Biochemist: The target is an M15 family metallopeptidase from Bacillales, possibly a single domain of it, and the binder is an 86-residue minibinder.

Target sequence: SFIRLAHSCLDLEVRLTSGYRSAKEQNAVYAQGRSEPGRVVTNAKAGQSYHNYGLAVDFVIIHNNKADYDLNTDRNRNDIPDWQELGELGKALGFEWGGDWNSFPDYPHLQMDFGLSIRQLVAGKRPDEEETAPLADALKPLLD

Starting binder sequence: MSLKEIAKELVKEYKDDEKKFLKVLKKDLKKYIKKLKKKGGSTKGLTKKEVERLALKIAVYFVRAGASEKLWKAAFKEVKKVAKEL

A model of the two together, with the target as the first chain:
């Protein structure tokens, strides 16, 4: 529903770029800008990201077959930046949007915690299959 | 009546009649928006962001209620239209 509503209601092309990340993958991302060169892109170590539990997804706006990371672009000319509108769409679908975070905003990031903290997930708690239906429904066009 | 319930009722009764669907939706939205303004203590109209949030939320509820793409797209546009009138 996220990609379809972005296209039909907002005239925006969106692609999902990242979902589940293993502990190894998370540590590799964490190393950037610390033990590896580049920008710091996360403060979460392995097990400390909702991506590690399949509860988060990243998206990107596509324009002319290229990713568009300009936070100020307003292609549908509604006086609201495109990234902000997609964040609002994600929230309407039940996601928490990383663009609302104060200390480390993450505009591509959407997550559903289903009432579970990282601590509970580390301890092995998981949402019931029925609880995750809204996440699966929102991401239905993920597979090509 | 909540927006979720409004969406379910409208899809159930009017999914095959877009004109009637939009007419009833307009009536229900006017009531809902006036209720929001009164509850919030504001006499001003909704901001552009507030209108967008409402329009997106309604579109999501119609998707979840089983509305066709034609109907949720039309509902999204109708919210923006009604909000401008108020």
């Amino acid at each position: 529903s996220f990609i379809r509503l972005a296209h039909s209601c907002l005239d925006l092309e969106v692609r999902l770029t990242s979902g589940y990340r293993s502990a190894k993958e998370q540590n590799a991302v964490y190393a950037q800008g610390r033990s590896e060169p580049g920008r710091v892109v996360t403060n979460a170590k392995a097990g400390q990201s909702y991506h590690n539990y399949g509860l988060a997804v990243d998206f990107v706006i596509i324009h002319n077959n290229k990713a568009d990371y300009d936070l100020n672009t307003d292609r549908n000319r509604n006086d609201i930046p495109d990234w902000q509108e997609l964040g609002e769409l994600g929230k309407a679908l039940g996601f928490e949007w990383g663009g609302d975070w104060n200390s480390f905003p993450d505009y591509p990031h959407l997550q559903m915690d289903f009432g579970l903290s990282i601590r509970q997930l580390v301890a092995g708690k998981r949402p019931d299959e029925e609880e995750t239906a809204p996440l699966a429904d929102a991401l239905k066009p993920l597979l090509d | 009546m909540s927006l979720k319930e409004i969406a379910k009722e409208l899809v159930k009764e009017y999914k095959d009649d877009e004109k009637k669907f939009l007419k009833v939706l307009k009536k229900d939205l006017k009531k809902y928006i006036k209720k929001l303004k009164k509850k919030g203590g504001s006499t001003k109209g909704l901001t552009k962001k507030e209108v967008e949030r409402l329009a997106l939320k309604i579109a999501v509820y119609f998707v979840r209620a089983g509305a066709s793409e034609k109907l949720w797209k039309a509902a999204f546009k109708e919210v923006k239209k009604v909000a401008k009138e108020l």

Every structure and every outcome we discuss is a computed prediction; none of it has been measured in a laboratory.

Trial 1 combines A59->G, V60->T and R64->H on the binder's helix 3 with E69->Q on helix 4. A59 makes slight contact with the target's L5 and C9, and V60 lies against A92 and L93. R64 hydrogen-bonds to the backbone of L93, while E69 forms a salt bridge with R4 and touches S8. What happens?

Structural biologist: The set is predicted to impair binding severely, so the starting binder remains the working design. The model settles on no reliable bound arrangement, which leaves no new contacts to read. One plausible reason is that E69->Q removes the negative charge facing R4, but the four mutations can't be separated.

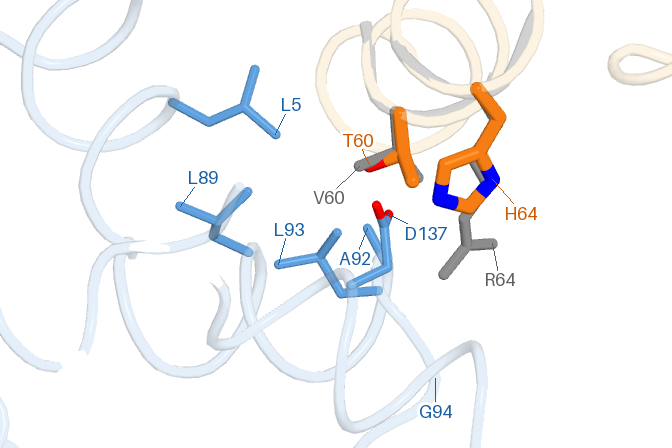
Trial 1: V60->T and R64->H laid onto the earlier design's pose, near the target's L5, L89, A92 and L93; old side chains are gray, new ones orange and target residues blue. Only one of the repeated predictions is pictured each time, with dashes for its possible hydrogen bonds; the discussion ignores those that don't recur across predictions.

Biochemist: Trial 2 joins R53->K, L56->F and R64->G on helix 3 with K73->W on helix 4. R53 pairs with the target's E88 but sits near the like-charged K91. L56 fills in against L10, E88 and L89, R64 holds the L93 backbone, and K73 only grazes S8 and C9.

Structural biologist: Predicted affinity decreases sharply, and the working design stays. Again the model gives no dependable placement. Glycine has no side chain with which to replace R64's hydrogen bond, which may contribute, though any of the four could matter.

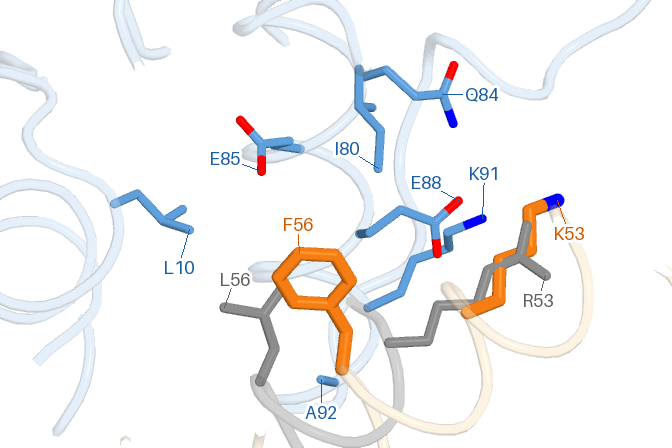
Trial 2: L56->F and R53->K, shown with the target's L10, E85, E88 and K91.

Biochemist: In trial 3, helix 3 takes K48->R, R53->P and L56->N, and helix 4 takes F76->G. K48 forms a salt bridge with the target's D79, R53 one with E88. L56 touches L10, E88 and L89, and F76 covers C9 and L10.

Structural biologist: The combination underperforms the working design in silico by a wide margin, and nothing is carried forward. The predicted complex is too uncertain to show replacement contacts. A likely factor is the loss of two greasy side chains, L56 and F76, from the area around L10. Proline within a helix is also a risk, so the blame can't be assigned.

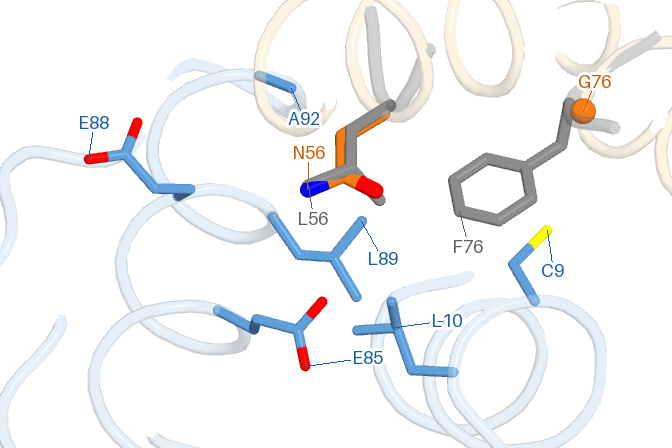
Trial 3: L56->N and F76->G laid onto the earlier design's pose, near the target's C9, L10, E88 and L89.

Biochemist: Trial 4 tests R53->K alone. The arginine pairs with the target's E88, with K91's like charge nearby. Does lysine serve as well?

Structural biologist: Predicted affinity holds about level, so the working design keeps R53. K53 still lies against E88, although no salt bridge is listed. Both side chains are long and positively charged, which probably explains the tolerance.

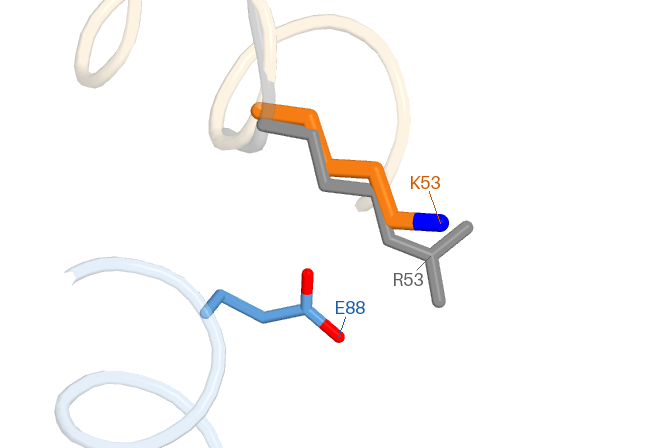
Trial 4: R53->K beside the target's E88.

Biochemist: Trial 5 brings together E52->R and A59->G on helix 3, and E69->Y and K80->L on helix 4. E52 touches the target's I80 and E85, with its negative charge uncomfortably close to E85's. A59 is lightly placed by L5 and C9, E69 pairs with R4, and K80 just reaches N78.

Structural biologist: Together they are predicted to destabilize the complex strongly, so the working design is unchanged. No trustworthy pose emerges. E52->R looks reasonable on charge, but E69->Y gives up the negative partner for R4, and that may outweigh it. The trial doesn't isolate either effect.

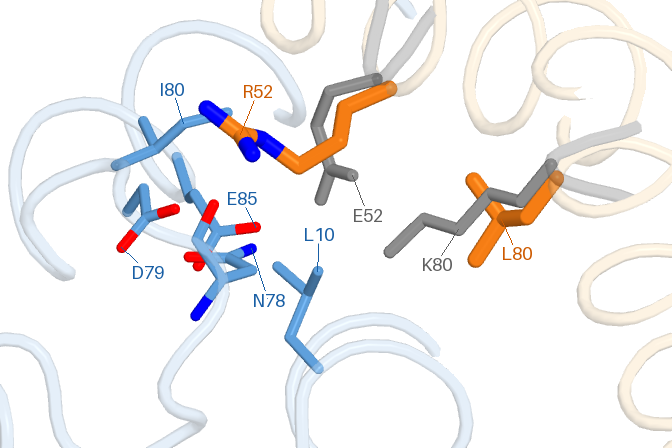
Trial 5: E52->R and K80->L laid onto the earlier design's pose, near the target's N78, D79, I80 and E85.

Biochemist: Trial 6 is a single mutation on helix 3, A59->Y. The alanine is small and makes only light contact with the target's L5 and C9. Could a large aromatic ring use that spot?

Structural biologist: It is expected to reduce affinity greatly, and A59 stays in the working design. The model no longer finds a convincing bound arrangement. Since this is the only change, size is the natural suspect: there is probably too little room for tyrosine.

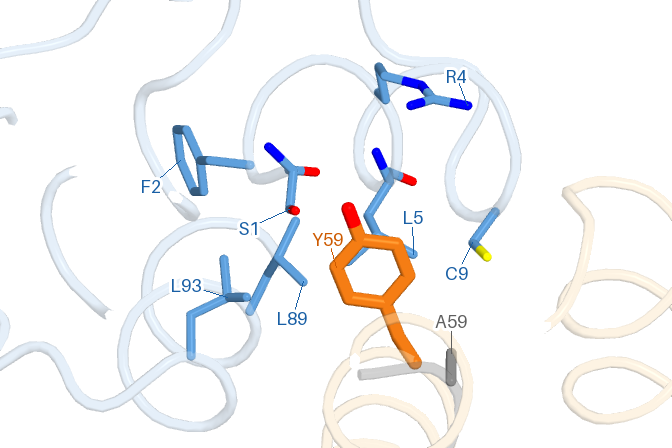
Trial 6: A59->Y laid onto the earlier design's pose, near the target's L5, C9, L89 and L93.

Biochemist: Trial 7 sets V60->I and R64->N on helix 3 beside E69->D and F76->E on helix 4. V60 touches the target's A92 and L93, R64 bonds to L93's backbone, E69 pairs with R4, and F76 covers C9 and L10.

Structural biologist: This set is predicted to impair binding badly, and the working design stands. It yields no reliable interface. V60->I and E69->D are mild in character, whereas F76->E puts a charge where a greasy ring met C9 and L10. That is a reasonable suspicion, not an isolated effect.

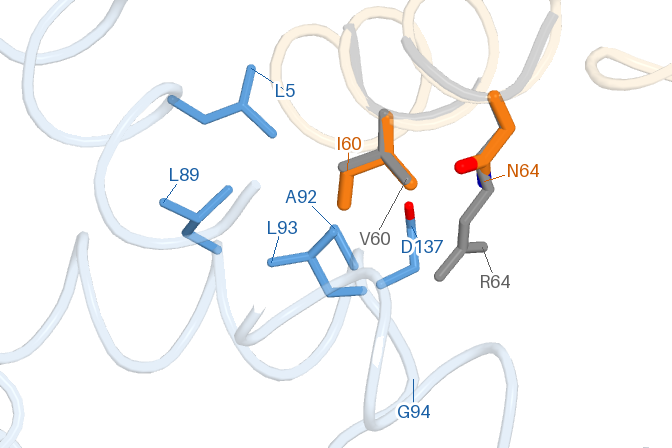
Trial 7: V60->I and R64->N laid onto the earlier design's pose, near the target's L5, L89, A92 and L93.

Biochemist: Trial 8 changes one helix 4 residue, W72->F. The tryptophan lies over the target's R4 and L5 and hydrogen-bonds to S8.

Structural biologist: The mutation outperforms the working design in silico, so F72 is carried forward. F72 gives up that hydrogen bond but touches R4, L5, S8 and C9. Elsewhere, the binder's K57 now meets A92 and E69 hydrogen-bonds to S8. The smaller ring may simply let the surfaces fit together more closely.

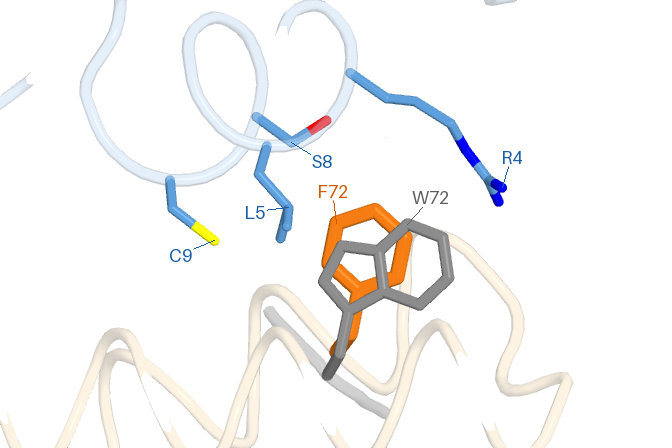
Trial 8: W72->F beside the target's R4, L5, S8 and C9.

Biochemist: Trial 9 starts from that F72 design and adds E13->K on helix 1 plus K49->Y, E52->M and R53->K on helix 3. E13 has no steady target contact. K49 makes faint contact with the target's I80, Q84 and E88, E52 sits by I80 and E85, and R53 pairs with E88.

Structural biologist: Predicted affinity increases, and all four mutations join the working design. Y49 rests against I80, Q84 and E88 and hydrogen-bonds to the last two. M52 touches I80, E85 and E88, while K53 still lies along E88. Removing E52's negative charge from beside E85 probably helps, but the gain belongs to the set. K13 still has no steady contact.

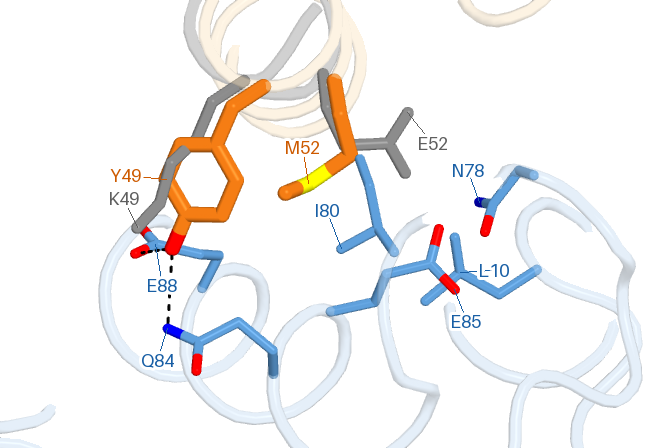
Trial 9: E52->M and K49->Y near the target's I80, Q84, E85 and E88.

Biochemist: Trial 10 applies Y49->Q, K53->R, V60->Q and R64->G, all on helix 3. Y49 has its contacts with the target's I80, Q84 and E88, and K53 lies by E88. V60 touches A92 and L93, and R64 holds L93's backbone.

Structural biologist: The result is predicted to be far weaker binding, so the working design remains as it was. No confident arrangement is left to examine. V60->Q places a polar group against the greasy A92 and L93, one possible cause among four.

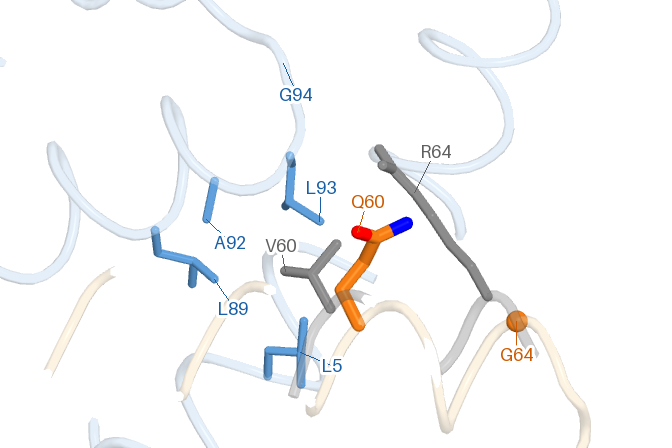
Trial 10: V60->Q and R64->G near the target's L5, L89, A92 and L93.

Biochemist: Trial 11 returns to helix 4 with F72->Y, adding a hydroxyl to the ring that touches the target's R4, L5, S8 and C9.

Structural biologist: The model sees essentially no change in affinity, and F72 is kept. Y72 hydrogen-bonds to R4 and S8 and still touches L5, S8 and C9. The binder's K73 also meets S8, but E69 loses its hydrogen bond there. The gains and the loss may roughly cancel.

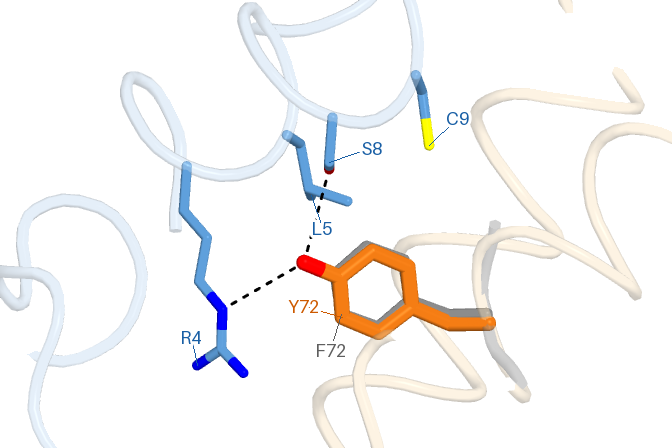
Trial 11: F72->Y beside the target's R4, L5, S8 and C9.

Biochemist: Trial 12 tests L56->Y alone on helix 3. The leucine lies against the target's L10, E88 and L89.

Structural biologist: It is predicted to destabilize the complex strongly, so L56 stays. Yet Y56 keeps all three contacts and adds E85, including a hydrogen bond. What disappears is Y49's contact with I80 and K57's with A92. The larger ring may disturb its neighbours, though the contacts alone don't account for so large a drop.

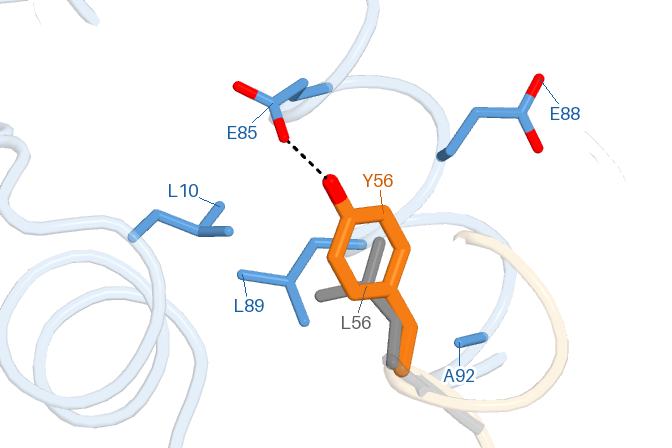
Trial 12: L56->Y near the target's L10, E85, E88 and L89.

Biochemist: Trial 13 groups Y49->F, L56->F and R64->H on helix 3 with S68->F in the loop before helix 4. Y49 hydrogen-bonds to the target's Q84 and E88, L56 touches L10, E88 and L89, and R64 holds L93's backbone. S68 has no steady contact.

Structural biologist: The group is expected to reduce affinity drastically, and none of it is adopted. The model commits to no bound pose. Y49->F removes the hydroxyl, and with it the means to hydrogen-bond to Q84 and E88; that may matter, but the other three changes are tangled up with it.

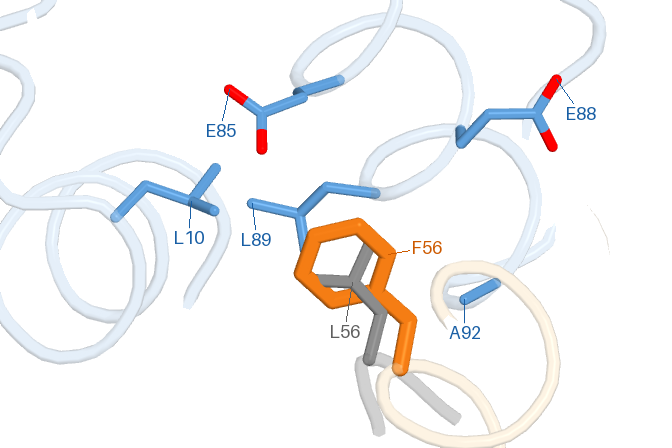
Trial 13: L56->F near the target's L10, E85, E88 and L89.

Biochemist: Trial 14 pairs L56->M and V60->T on helix 3 with F72->Q and K73->L on helix 4. L56 sits by the target's L10, E88 and L89, V60 by A92 and L93, and F72 by R4, L5, S8 and C9. K73 makes marginal contact with S8 and C9.

Structural biologist: In silico it falls far short of the working design, which is retained. No dependable contacts can be read. F72->Q trades an aromatic ring for a polar chain beside L5 and C9, a likely weakness, though not a proven one.

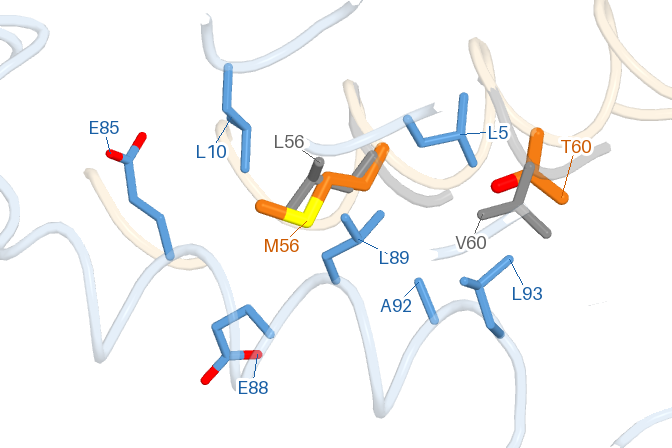
Trial 14: L56->M and V60->T near the target's L10, L89, A92 and L93.

Biochemist: Trial 15 isolates position 49 on helix 3 with Y49->T. Here the tyrosine touches the target's I80, Q84 and E88 and hydrogen-bonds to Q84 and E88.

Structural biologist: Predicted affinity decreases, a clear loss but not a collapse, so Y49 stays. T49 manages only slight contact with I80. Its shorter side chain probably cannot replace what the tyrosine reaches.

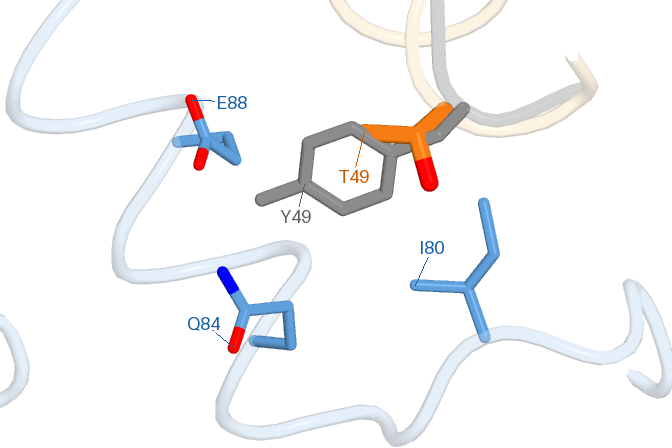
Trial 15: Y49->T near the target's I80, Q84 and E88.

Biochemist: Trial 16 makes K48->P and Y49->Q on helix 3, and E69->N and F72->H on helix 4. K48 pairs with the target's D79, and Y49 contacts I80, Q84 and E88. E69 hydrogen-bonds to S8, and F72 covers R4, L5, S8 and C9.

Structural biologist: Binding is predicted to be heavily impaired, and the working design holds. P48 and Q49 only skim I80. N69 hydrogen-bonds to R4, while H72 touches L5 and hydrogen-bonds to S8. M52 also loses E85. Proline cannot supply the positive charge that K48 offers D79, but contacts shrink at several positions at once.

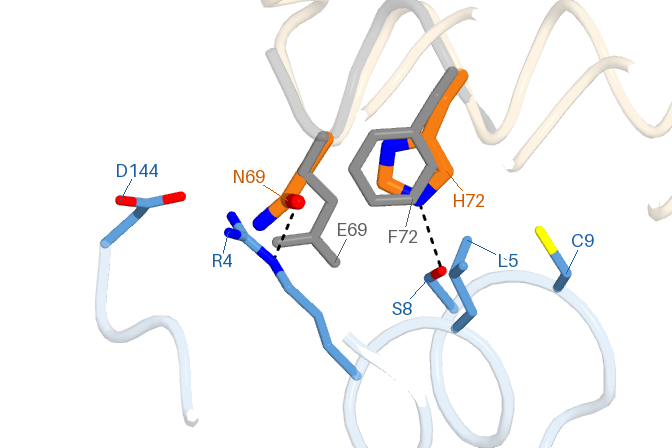
Trial 16: F72->H and E69->N near the target's R4, L5, S8 and C9.

Biochemist: Trial 17 is V63->S on helix 3. The valine rests against the target's L5, so this replaces a greasy side chain with a small polar one.

Structural biologist: The mutation is predicted to improve binding, and S63 enters the working design. S63 makes just light contact with S1 and L5, and K57 loses A92. E69, however, gains a salt bridge with R4. That charge pairing may offset the lost contact, but the reason for the gain is uncertain.

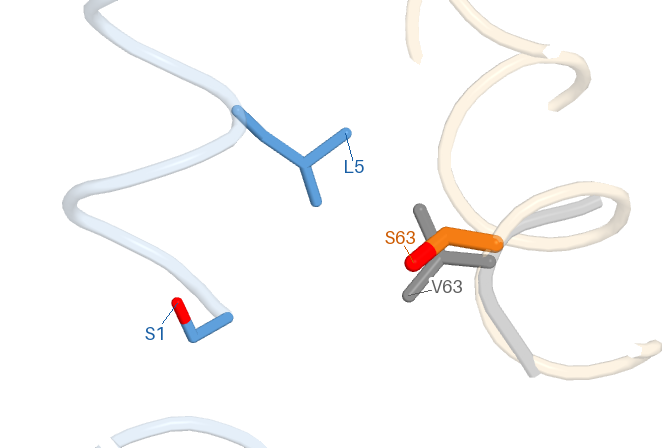
Trial 17: V63->S near the target's S1 and L5.

Biochemist: Trial 18 makes A55->Q, also on helix 3. A55 has no steady contact with the target.

Structural biologist: It is expected to enhance affinity, so Q55 is carried forward too. Q55 has no steady target contact either, and no other contact changes. The interface doesn't explain the benefit.

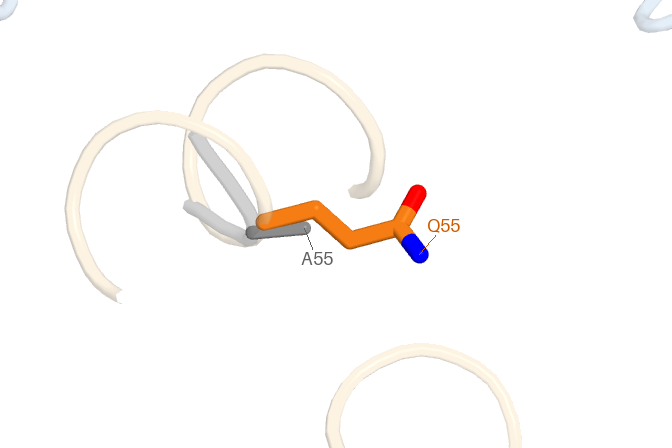
Trial 18: A55->Q, with no target residue close enough to be drawn.

Biochemist: Trial 19 revisits helix 3 with A59->L. The alanine still makes only light contact with the target's L5 and C9, and leucine is greasy but smaller than tyrosine.

Structural biologist: It is predicted to impair binding severely, so A59 remains. L59 does lie against L5 and C9, and K73 gains C9. But E69 loses both its hydrogen bond and its contact with S8, and F72 loses S8. The added bulk probably costs more on helix 4 than it earns locally.

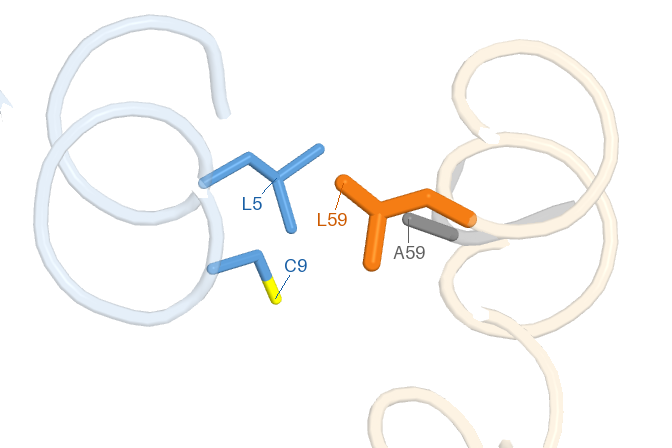
Trial 19: A59->L near the target's L5 and C9.

Biochemist: Which design leads overall, and what does it carry?

Structural biologist: The one reached in trial 18, with E13->K, K49->Y, E52->M, R53->K, A55->Q, V63->S and W72->F. Its predicted affinity is far higher than the starting binder's, and its modelled interface is confident.

Final binder sequence: MSLKEIAKELVKKYKDDEKKFLKVLKKDLKKYIKKLKKKGGSTKGLTKYEVMKLQLKIAVYFSRAGASEKLFKAAFKEVKKVAKEL

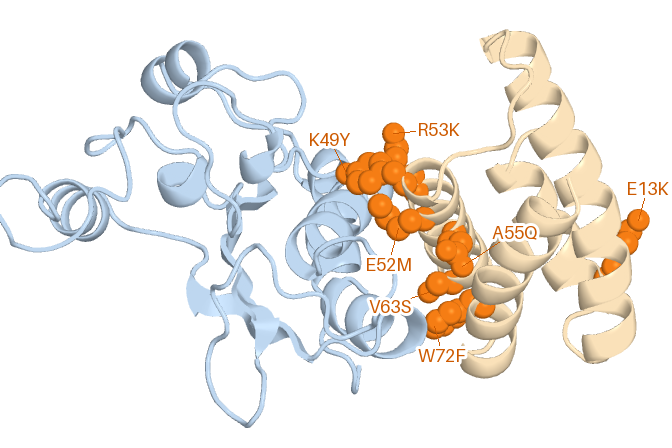
The whole final complex, with the target in pale blue, the binder in pale orange and the side chains that differ from the start as orange spheres.

Biochemist: What does this target want from a binder?

Structural biologist: The predictions favor two neighbouring helices that match greasy patches and charges in turn. On helix 3, keep leucine at 56 for the target's L10 and L89; tyrosine alone fails there, and phenylalanine, asparagine and methionine appear only in failed sets. Keep A59 small, since both tyrosine and leucine fail on their own. V60 suits A92 and L93, though its replacements were never tested singly.

At 49, tyrosine serves I80, Q84 and E88 better than threonine does. Methionine at 52 avoids a negative charge beside E85, but its benefit is known only as part of a set. A positive charge suits 48, facing D79, and 53, facing E88, where arginine and lysine are nearly equivalent. R64 reaches L93's backbone, and every set that replaces it fares badly.

On helix 4, an aromatic ring of modest size suits 72: phenylalanine beats tryptophan and roughly equals tyrosine. Phenylalanine at 76 covers C9, and E69 offers a negative charge near R4 and hydrogen-bonds to S8; the evidence for keeping both comes from combined changes.

Avoid bulk at 59, negative charge near E85, and changing several contact residues at once. Serine at 63 and glutamine at 55 are also favored, but their contacts don't show why, so they are poor grounds for a general rule.